# Side-chain choices in a minibinder against a Bacillota phosphoesterase

A tyrosine, offering both an aromatic ring and a backbone open to strand pairing, marks the binding site on this Bacillota phosphoesterase. A 79-residue minibinder meets the site mainly through its fourth strand and second helix. All structures here are modeled, and every effect on binding is an estimate that no experiment has checked.

Target sequence: MRILVVSDTHGNYPLLARVIKAAGRIDLFIHAGDSGRDLTALTRDFPGLALKAVAGNCDLYSDLPRELLFQAGGHRLFLTHGHRYRVKWDLLRLSLEGQERQAEVVIFGHTHAPLINYDQGILFFNPGSLYRNSTGERPSYGWLEIGPDGIQPRIEFIAAKKCGAGV

Starting binder: SAKEELRRRLRAMRHNLSRAMRKFLKRVLDAPPRNQDVFQLGEDRFLIIYRDPNGRIFFIVITFGKTSVYFFVYRYREI

This is the structural model for those sequences.
């Protein structure tokens, strides 16, 4: 099972569309918030794409859920933007919530900083931003690949062109 | 060596890692010497540069905390 994870796209739909077109098989697409109108465009252009999405702090008038707890490939996943757990300061509140929900994976955004962290048996996963990463790095997205041995995460950065901006 | 120290640290923290991640790291560290290089960047920080069988280059940064392991497994994509 191949899960494509993005966050904090902030209206950069052209790059999001190129990532999806280049991805190969996507069994589930996850957006961790601050999507603006990108998901409206995505459902128009990719109507068969299985989608889980949450509202971020910048998603005004959104009818997206604040957070989701769901099963994927037999694993319990907790999806939140993370702003309500103050993830820009530390992960303590989010970690306590992940433990309370018995999550195997906690997926979040908001920081614009990609992260893969294993703590107390929980995988904390932030794909970074497809708009602008706070670390000065290129735009990024993530994969969660689920197989017989469990979940394998990774981050992919969009390679620089000679002009240094975008794809 | 940095590789031997990294193996010892990963074994000590194995219950903090998924089986998939443990298998991936074993495959990386058991790869021929030309397919992986391991660097110790600090007491608790390591870098692996890994070339997989398809020629993709991965950068794996591993930082050990008291109860956690931080990973930064990445590659660059041209799209």
């Amino acid at each position: 099972m191949r899960i494509l994870v993005v966050s904090d796209t902030h209206g950069n739909y052209p790059l999001l569309a190129r990532v999806i077109k280049a991805a190969g098989r996507i069994d589930l697409f996850i957006h961790a918030g601050d999507s603006g109108r990108d998901l409206t465009a995505l459902t128009r252009d990719f109507p068969g794409l299985a989608l889980k999405a949450v509202a971020g702090n910048c998603d005004l008038y959104s009818d997206l859920p604040r957070e989701l707890l769901f099963q994927a490939g037999g694993h319990r996943l907790f999806l939140t933007h993370g702003h309500r757990y103050r993830v820009k300061w530390d992960l303590l509140r989010l970690s306590l919530e992940g433990q309370e929900r018995q999550a195997e994976v906690v997926i979040f955004g908001h920081t614009h900083a990609p992260l893969i962290n294993y703590d107390q048996g929980i995988l904390f996963f932030n794909p970074g931003s497809l708009y602008r990463n706070s670390t000065g790095e290129r735009p990024s997205y993530g994969w969660l690949e689920i197989g017989p041995d469990g979940i394998q995460p990774r981050i992919e950065f969009i390679a620089a062109k000679k002009c240094g901006a975008g794809v | 060596s940095a590789k031997e120290e990294l193996r010892r640290r990963l074994r000590a923290m194995r219950h903090n890692l998924s089986r998939a991640m443990r298998k991936f790291l074993k495959r990386v560290l058991d790869a021929p010497p030309r397919n992986q290089d391991v660097f110790q960047l600090g007491e608790d920080r390591f870098l692996i540069i890994y070339r997989d069988p398809n020629g993709r280059i991965f950068f794996i940064v591993i930082t050990f905390g008291k109860t956690s392991v931080y990973f930064f497994v990445y590659r660059y994509r041209e799209i």

Mutations are always in the binder. Residues numbered above 100 are the target's, and lower numbers are the binder's unless marked otherwise. Each variant is built on and compared with the current lead, initially the starting binder.

## K23H, R27K and R77G

Q: What happens with K23H and R27K in helix 2 and R77G in strand 4?

A: Predicted affinity falls sharply, and no reliable pose emerges. K23 and R77 normally form salt bridges with D149 and E156, while R27 only grazes Q152. Removing both bridges and loosening the strand with glycine may be responsible.

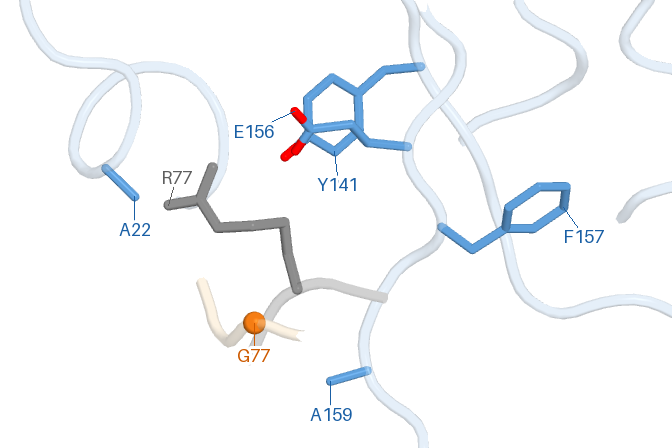
R77G, with the old side chain gray, the new one orange, and target residues including E156 and F157 blue. Only one of the repeated predictions is pictured each time, with dashes for its possible hydrogen bonds; the description keeps to bonds found in a majority of the models.

## S18P, Y70N and Y74R

Q: How does the loop mutation S18P fare alongside Y70N and Y74R in strand 4?

A: The predicted effect is negative, and the binder's placement becomes uncertain. In the current lead, S18 hydrogen-bonds to the I151 backbone, Y70 rests against L115 and N117, and Y74 covers I155 and F157. Disturbing any of these could matter.

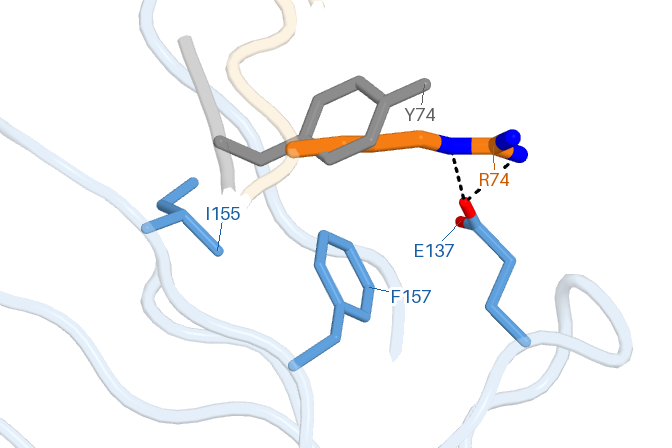
Y74R beside target E137, I155 and F157.

## E78P

Q: What does E78P do just beyond strand 4?

A: Predicted affinity falls, leaving no dependable pose. E78 hardly reaches A159, so proline's restricted backbone is a likelier cause than lost side-chain contact.

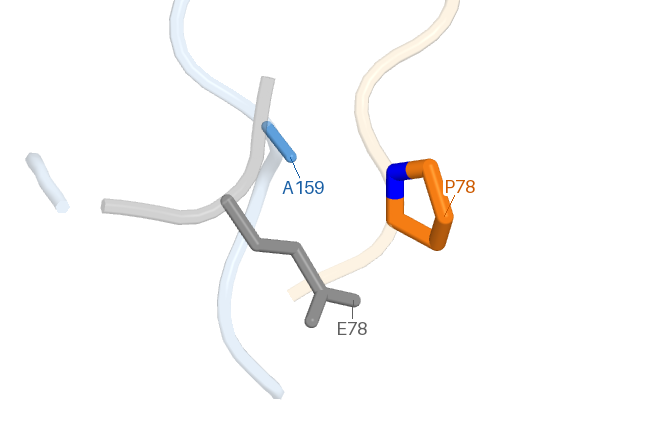
E78P near target A159, overlaid on the earlier pose.

## Y70N

Q: And Y70N on its own?

A: Predicted affinity rises, making this the current lead. Asparagine trades the ring's contacts with L115 and N117 for a hydrogen bond to the I116 backbone, while N16 and T67 gain bonds to G121 and Q120. A short polar side chain may help the strands settle together. The earlier triple's decline therefore probably involves S18P or Y74R.

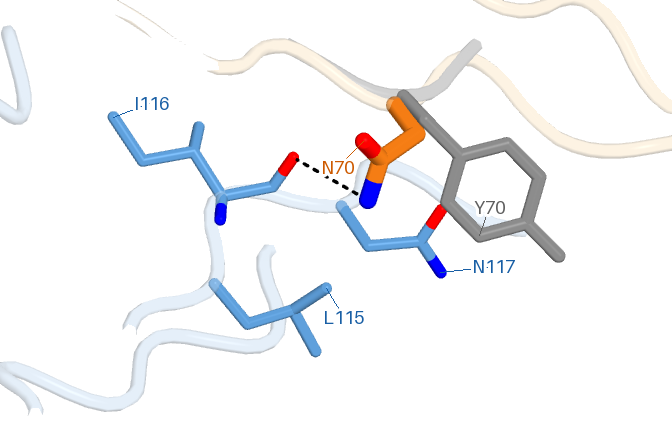
Y70N with target L115, I116 and N117.

## V73F and R77H

Q: What comes of pairing V73F with R77H in strand 4?

A: Predicted affinity is about level, and neither mutation is kept. The larger F73 reaches I116. H77 touches V167 but gives up arginine's E156 salt bridge and backbone bonds to F157 and A159, so gains and losses may cancel.

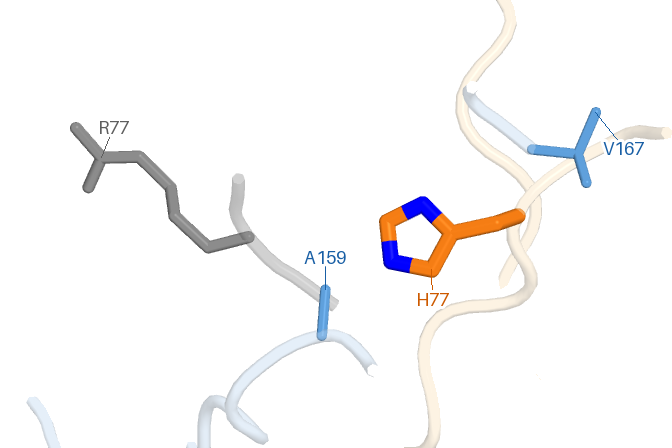
R77H near target A159 and V167, with the old binder overlaid on the new pose.

## F71L and R75K

Q: How does the same strand respond to F71L and R75K?

A: The predicted effect is strongly negative, with no trustworthy pose. F71 normally lies against I116 and Y118, and R75 against R154 while pairing with E156. Both mutations preserve chemical class, which suggests that shape matters at one or both positions.

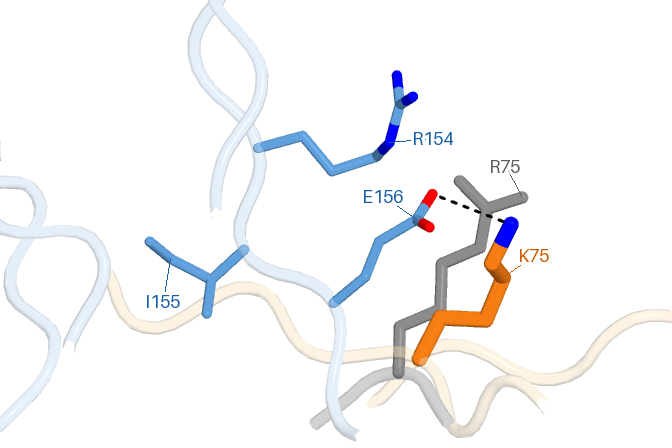
R75K beside target R154, I155 and E156.

## F24I and E78L

Q: What follows from F24I in helix 2 and E78L in the tail?

A: Predicted affinity falls. I24 and L78 turn glancing contacts with Q152 and A159 into closer ones, but R77 loses its E156 salt bridge, A20 leaves Q152 and F72 leaves P114. Those losses may outweigh the added packing.

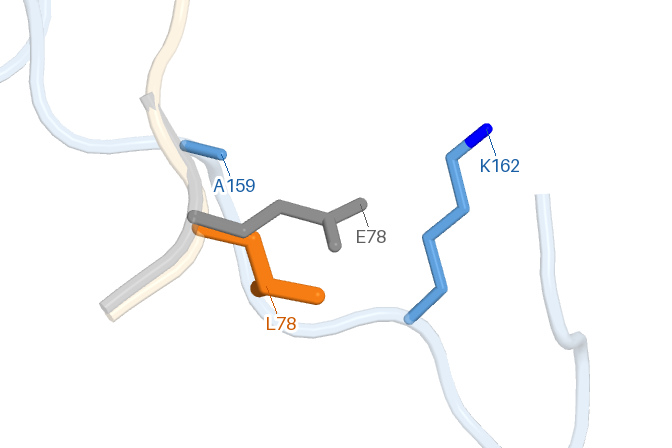
E78L near target A159 and K162.

## N16V

Q: What is the effect of N16V in helix 1?

A: It is predicted to be negative. Valine leans on Y118 in place of asparagine's hydrogen bonds to the Q120 and G121 backbone, and T67 also loses its Q120 bond. Valine's poor fit to helical geometry may contribute.

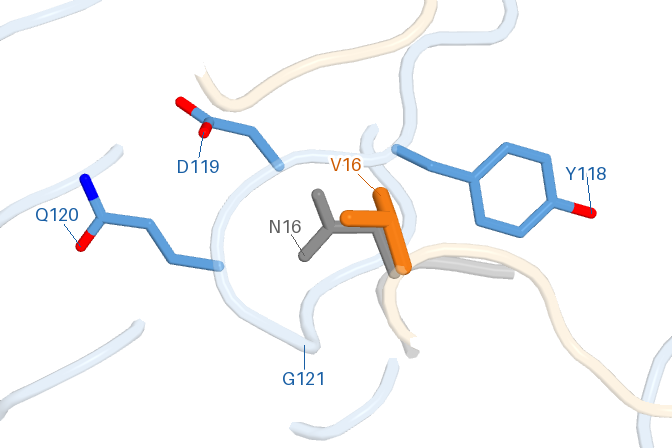
N16V with target Y118, Q120 and G121.

## L17F, V69Y and I79L

Q: What if the loop mutations L17F and I79L accompany V69Y in strand 4?

A: Predicted affinity falls. Y69 adds packing with Y118 and a bond to N117, but F17 loses leucine's hold on Y118. L79 keeps target R18, V19 and I158 while losing target A22. The original aliphatic shapes may fit better.

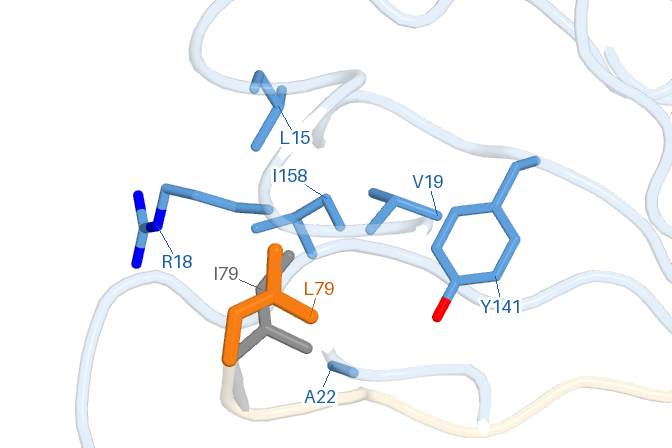
I79L among target R18, V19, A22 and I158.

## S18F and R77V

Q: How do S18F in the loop and R77V in strand 4 perform together?

A: Predicted affinity rises steeply, and this variant becomes the current lead. F18 exchanges serine's bond to I151 for contact with the Y118 ring. V77 gives up the salt bridge but nestles against Y141 and E156, keeping the backbone bonds to F157 and A159. Aromatic packing and valine's preference for strands could both help, though their shares cannot be separated.

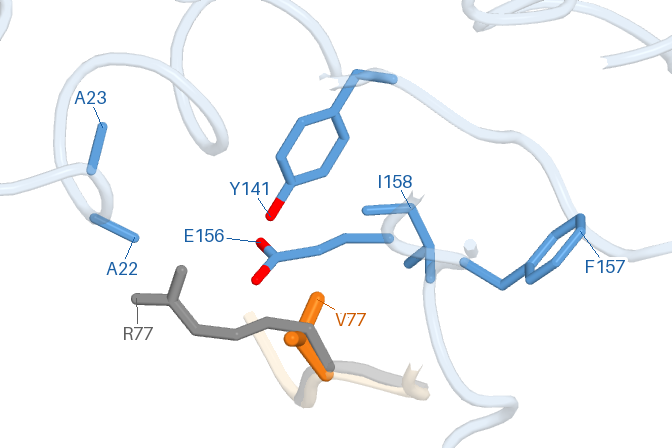
R77V beside target Y141, E156 and F157.

## R75P and Y76I

Q: What about the strand neighbors R75P and Y76I?

A: A large fall in predicted affinity comes with an unresolved pose. R75 normally bonds to the backbones of I155 and F157 and pairs with E156, while Y76 covers F157. Proline lacks both the charge and a backbone NH, so it plausibly breaks the pairing, although Y76I may contribute.

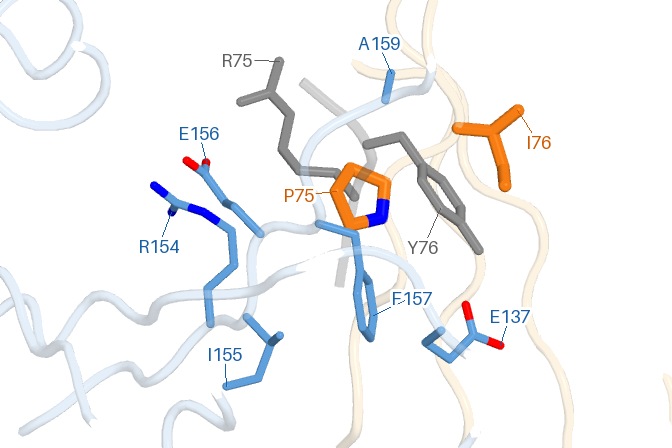
R75P and Y76I overlaid on the earlier pose, near target I155, E156 and F157.

## R19K, F72M and Y76K

Q: Where does R19K in helix 2, with F72M and Y76K in strand 4, leave the design?

A: The predicted effect is strongly negative. K19 preserves the D149 salt bridge, but M72 loses L115, I116 and F157, and K76 only skims F157. Thinner hydrophobic coverage is the likely cost.

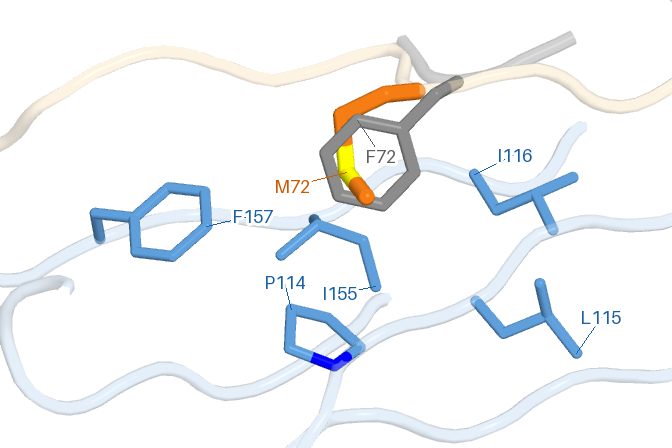
F72M among target P114, I116, I155 and F157.

## A20N and F72L

Q: How does A20N in helix 2 combine with F72L?

A: Predicted affinity falls. N20 gains hydrogen bonds to I151 and Q152 but loses alanine's backbone bond to D149. L72 retains only P114 and I155 from the ring's broad patch. Either change could account for the decline.

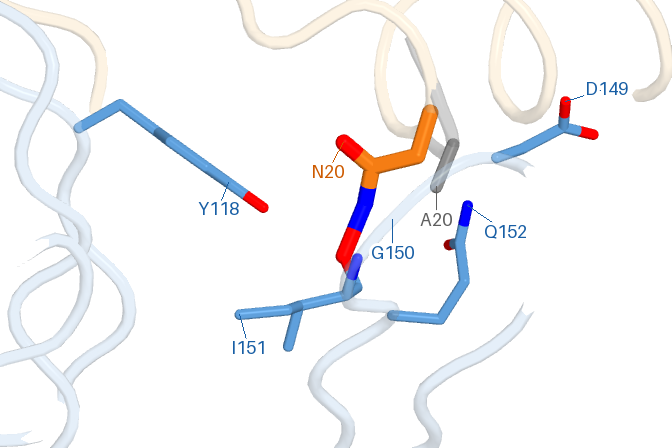
A20N beside target D149, I151 and Q152.

## N16V with F18 and V77 present

Q: What does N16V do in this newer background?

A: Here the predicted effect is strongly negative. N16 has no stable target contact to lose, and V16 again meets Y118, while F72 slips from I116 and I155. The local contacts do not explain the result, so an indirect effect on the binder's shape is possible.

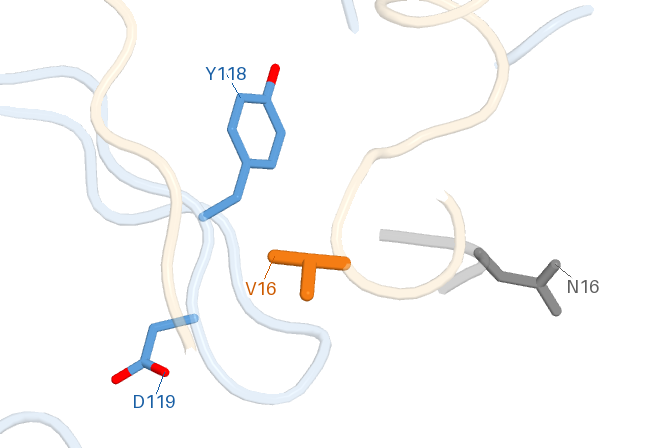
N16V near target Y118 and D119, with the old binder overlaid on the new pose.

## K23Q, N70V and R75W

Q: What results from K23Q in helix 2 plus N70V and R75W in strand 4?

A: Predicted affinity falls a long way, and the complex cannot be modeled with confidence. The mutations remove the charges that pair with D149 and E156, along with the amide that bonds to I116. Any of these polar losses could contribute.

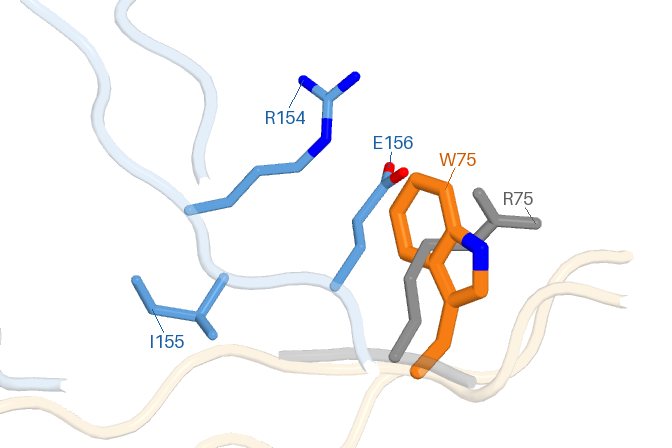
R75W beside target R154, I155 and E156.

## V61E, F71V and F72L

Q: How does V61E in strand 3 fare with F71V and F72L in strand 4?

A: The predicted effect is positive, and all three enter the current lead. Position 61 makes no lasting target contact before or after. V71 preserves the I116 backbone bond and Y118 contact, while L72 holds P114, I116 and I155 but releases L115 and F157. Elsewhere, F18 reaches E104 and T67 regains a bond to D119. The binder may seat better overall, but no single mutation can be credited.

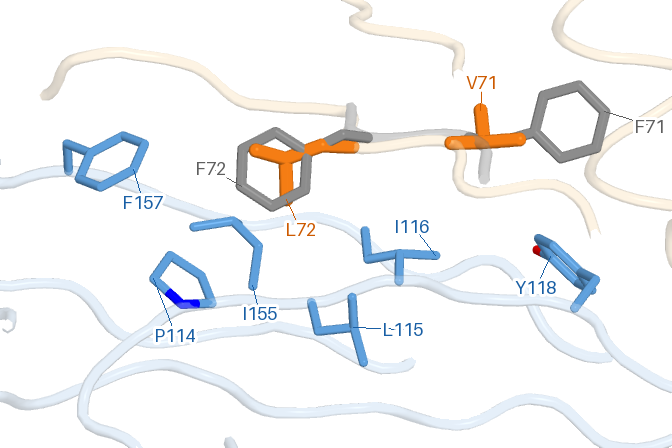
F71V and F72L with target P114, I116, Y118 and I155.

## S68I and V77W

Q: What do S68I and V77W do at opposite ends of strand 4?

A: Predicted affinity falls sharply. I68 touches D119 as serine does, but neighboring T67 loses its bond there. W77 keeps the backbone pairing yet loses valine's packing with Y141 and E156, suggesting that the indole is too bulky to fit.

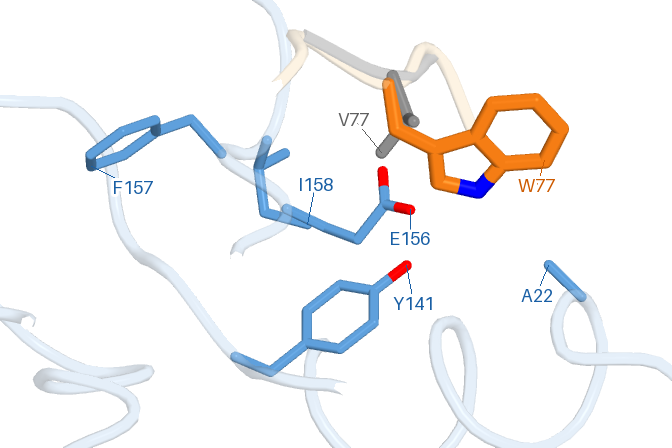
V77W near target Y141, E156 and F157.

## M21R

Q: What does M21R change in helix 2?

A: Its predicted effect is large and negative. Arginine hydrogen-bonds to Y118 and Q152 but loses methionine's packing with Q152 and P153. L17 also leaves Y118, and F18 leaves E104 and L123. A charge seems to unsettle this largely nonpolar cluster.

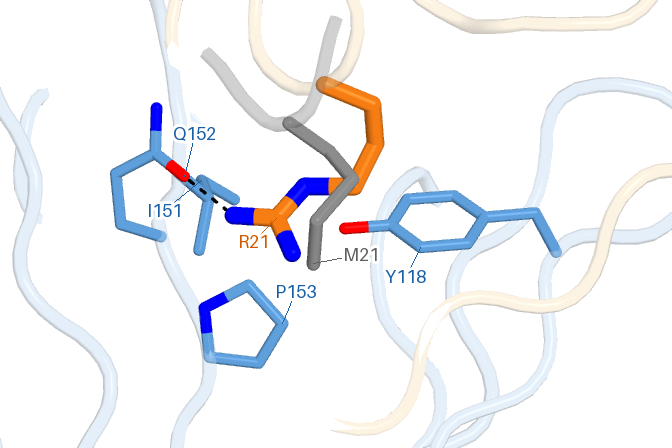
M21R among target Y118, Q152 and P153.

## S18F, V61E, Y70N, F71V, F72L and R77V together

The best design carries these six mutations. Its predicted affinity is far above that of the start, and its interface is modeled with confidence.

Final binder: SAKEELRRRLRAMRHNLFRAMRKFLKRVLDAPPRNQDVFQLGEDRFLIIYRDPNGRIFFIEITFGKTSVNVLVYRYVEI

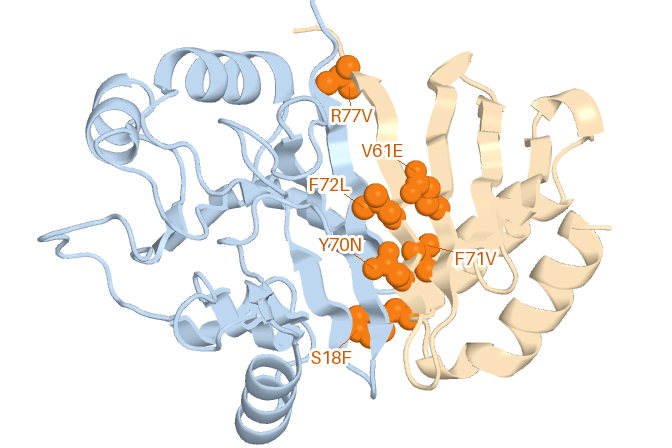
The final complex, with the target pale blue, the binder pale orange and the mutated side chains as orange spheres.

The predictions favor a binder strand that pairs with the target backbone at Y118, I116, I155, F157 and A159. Along it, they favor small polar N70, hydrophobic residues at 71 and 72, aromatic Y74 and Y76 over F157, arginine at 75 opposite E156, and compact V77 beside Y141. I79 extends the contact to the target's helix.

Around target Y118, the preferred side chains are nonpolar L17, F18 and M21, while positive R19 and K23 pair with D149. Several of these preferences rest on combined mutations and remain tentative. Single mutations argue against valine at 16, arginine at 21 and proline at 78. Combined ones also suggest avoiding glycine or proline in the pairing strand, tryptophan at 77, and charged replacements for the rings over F157.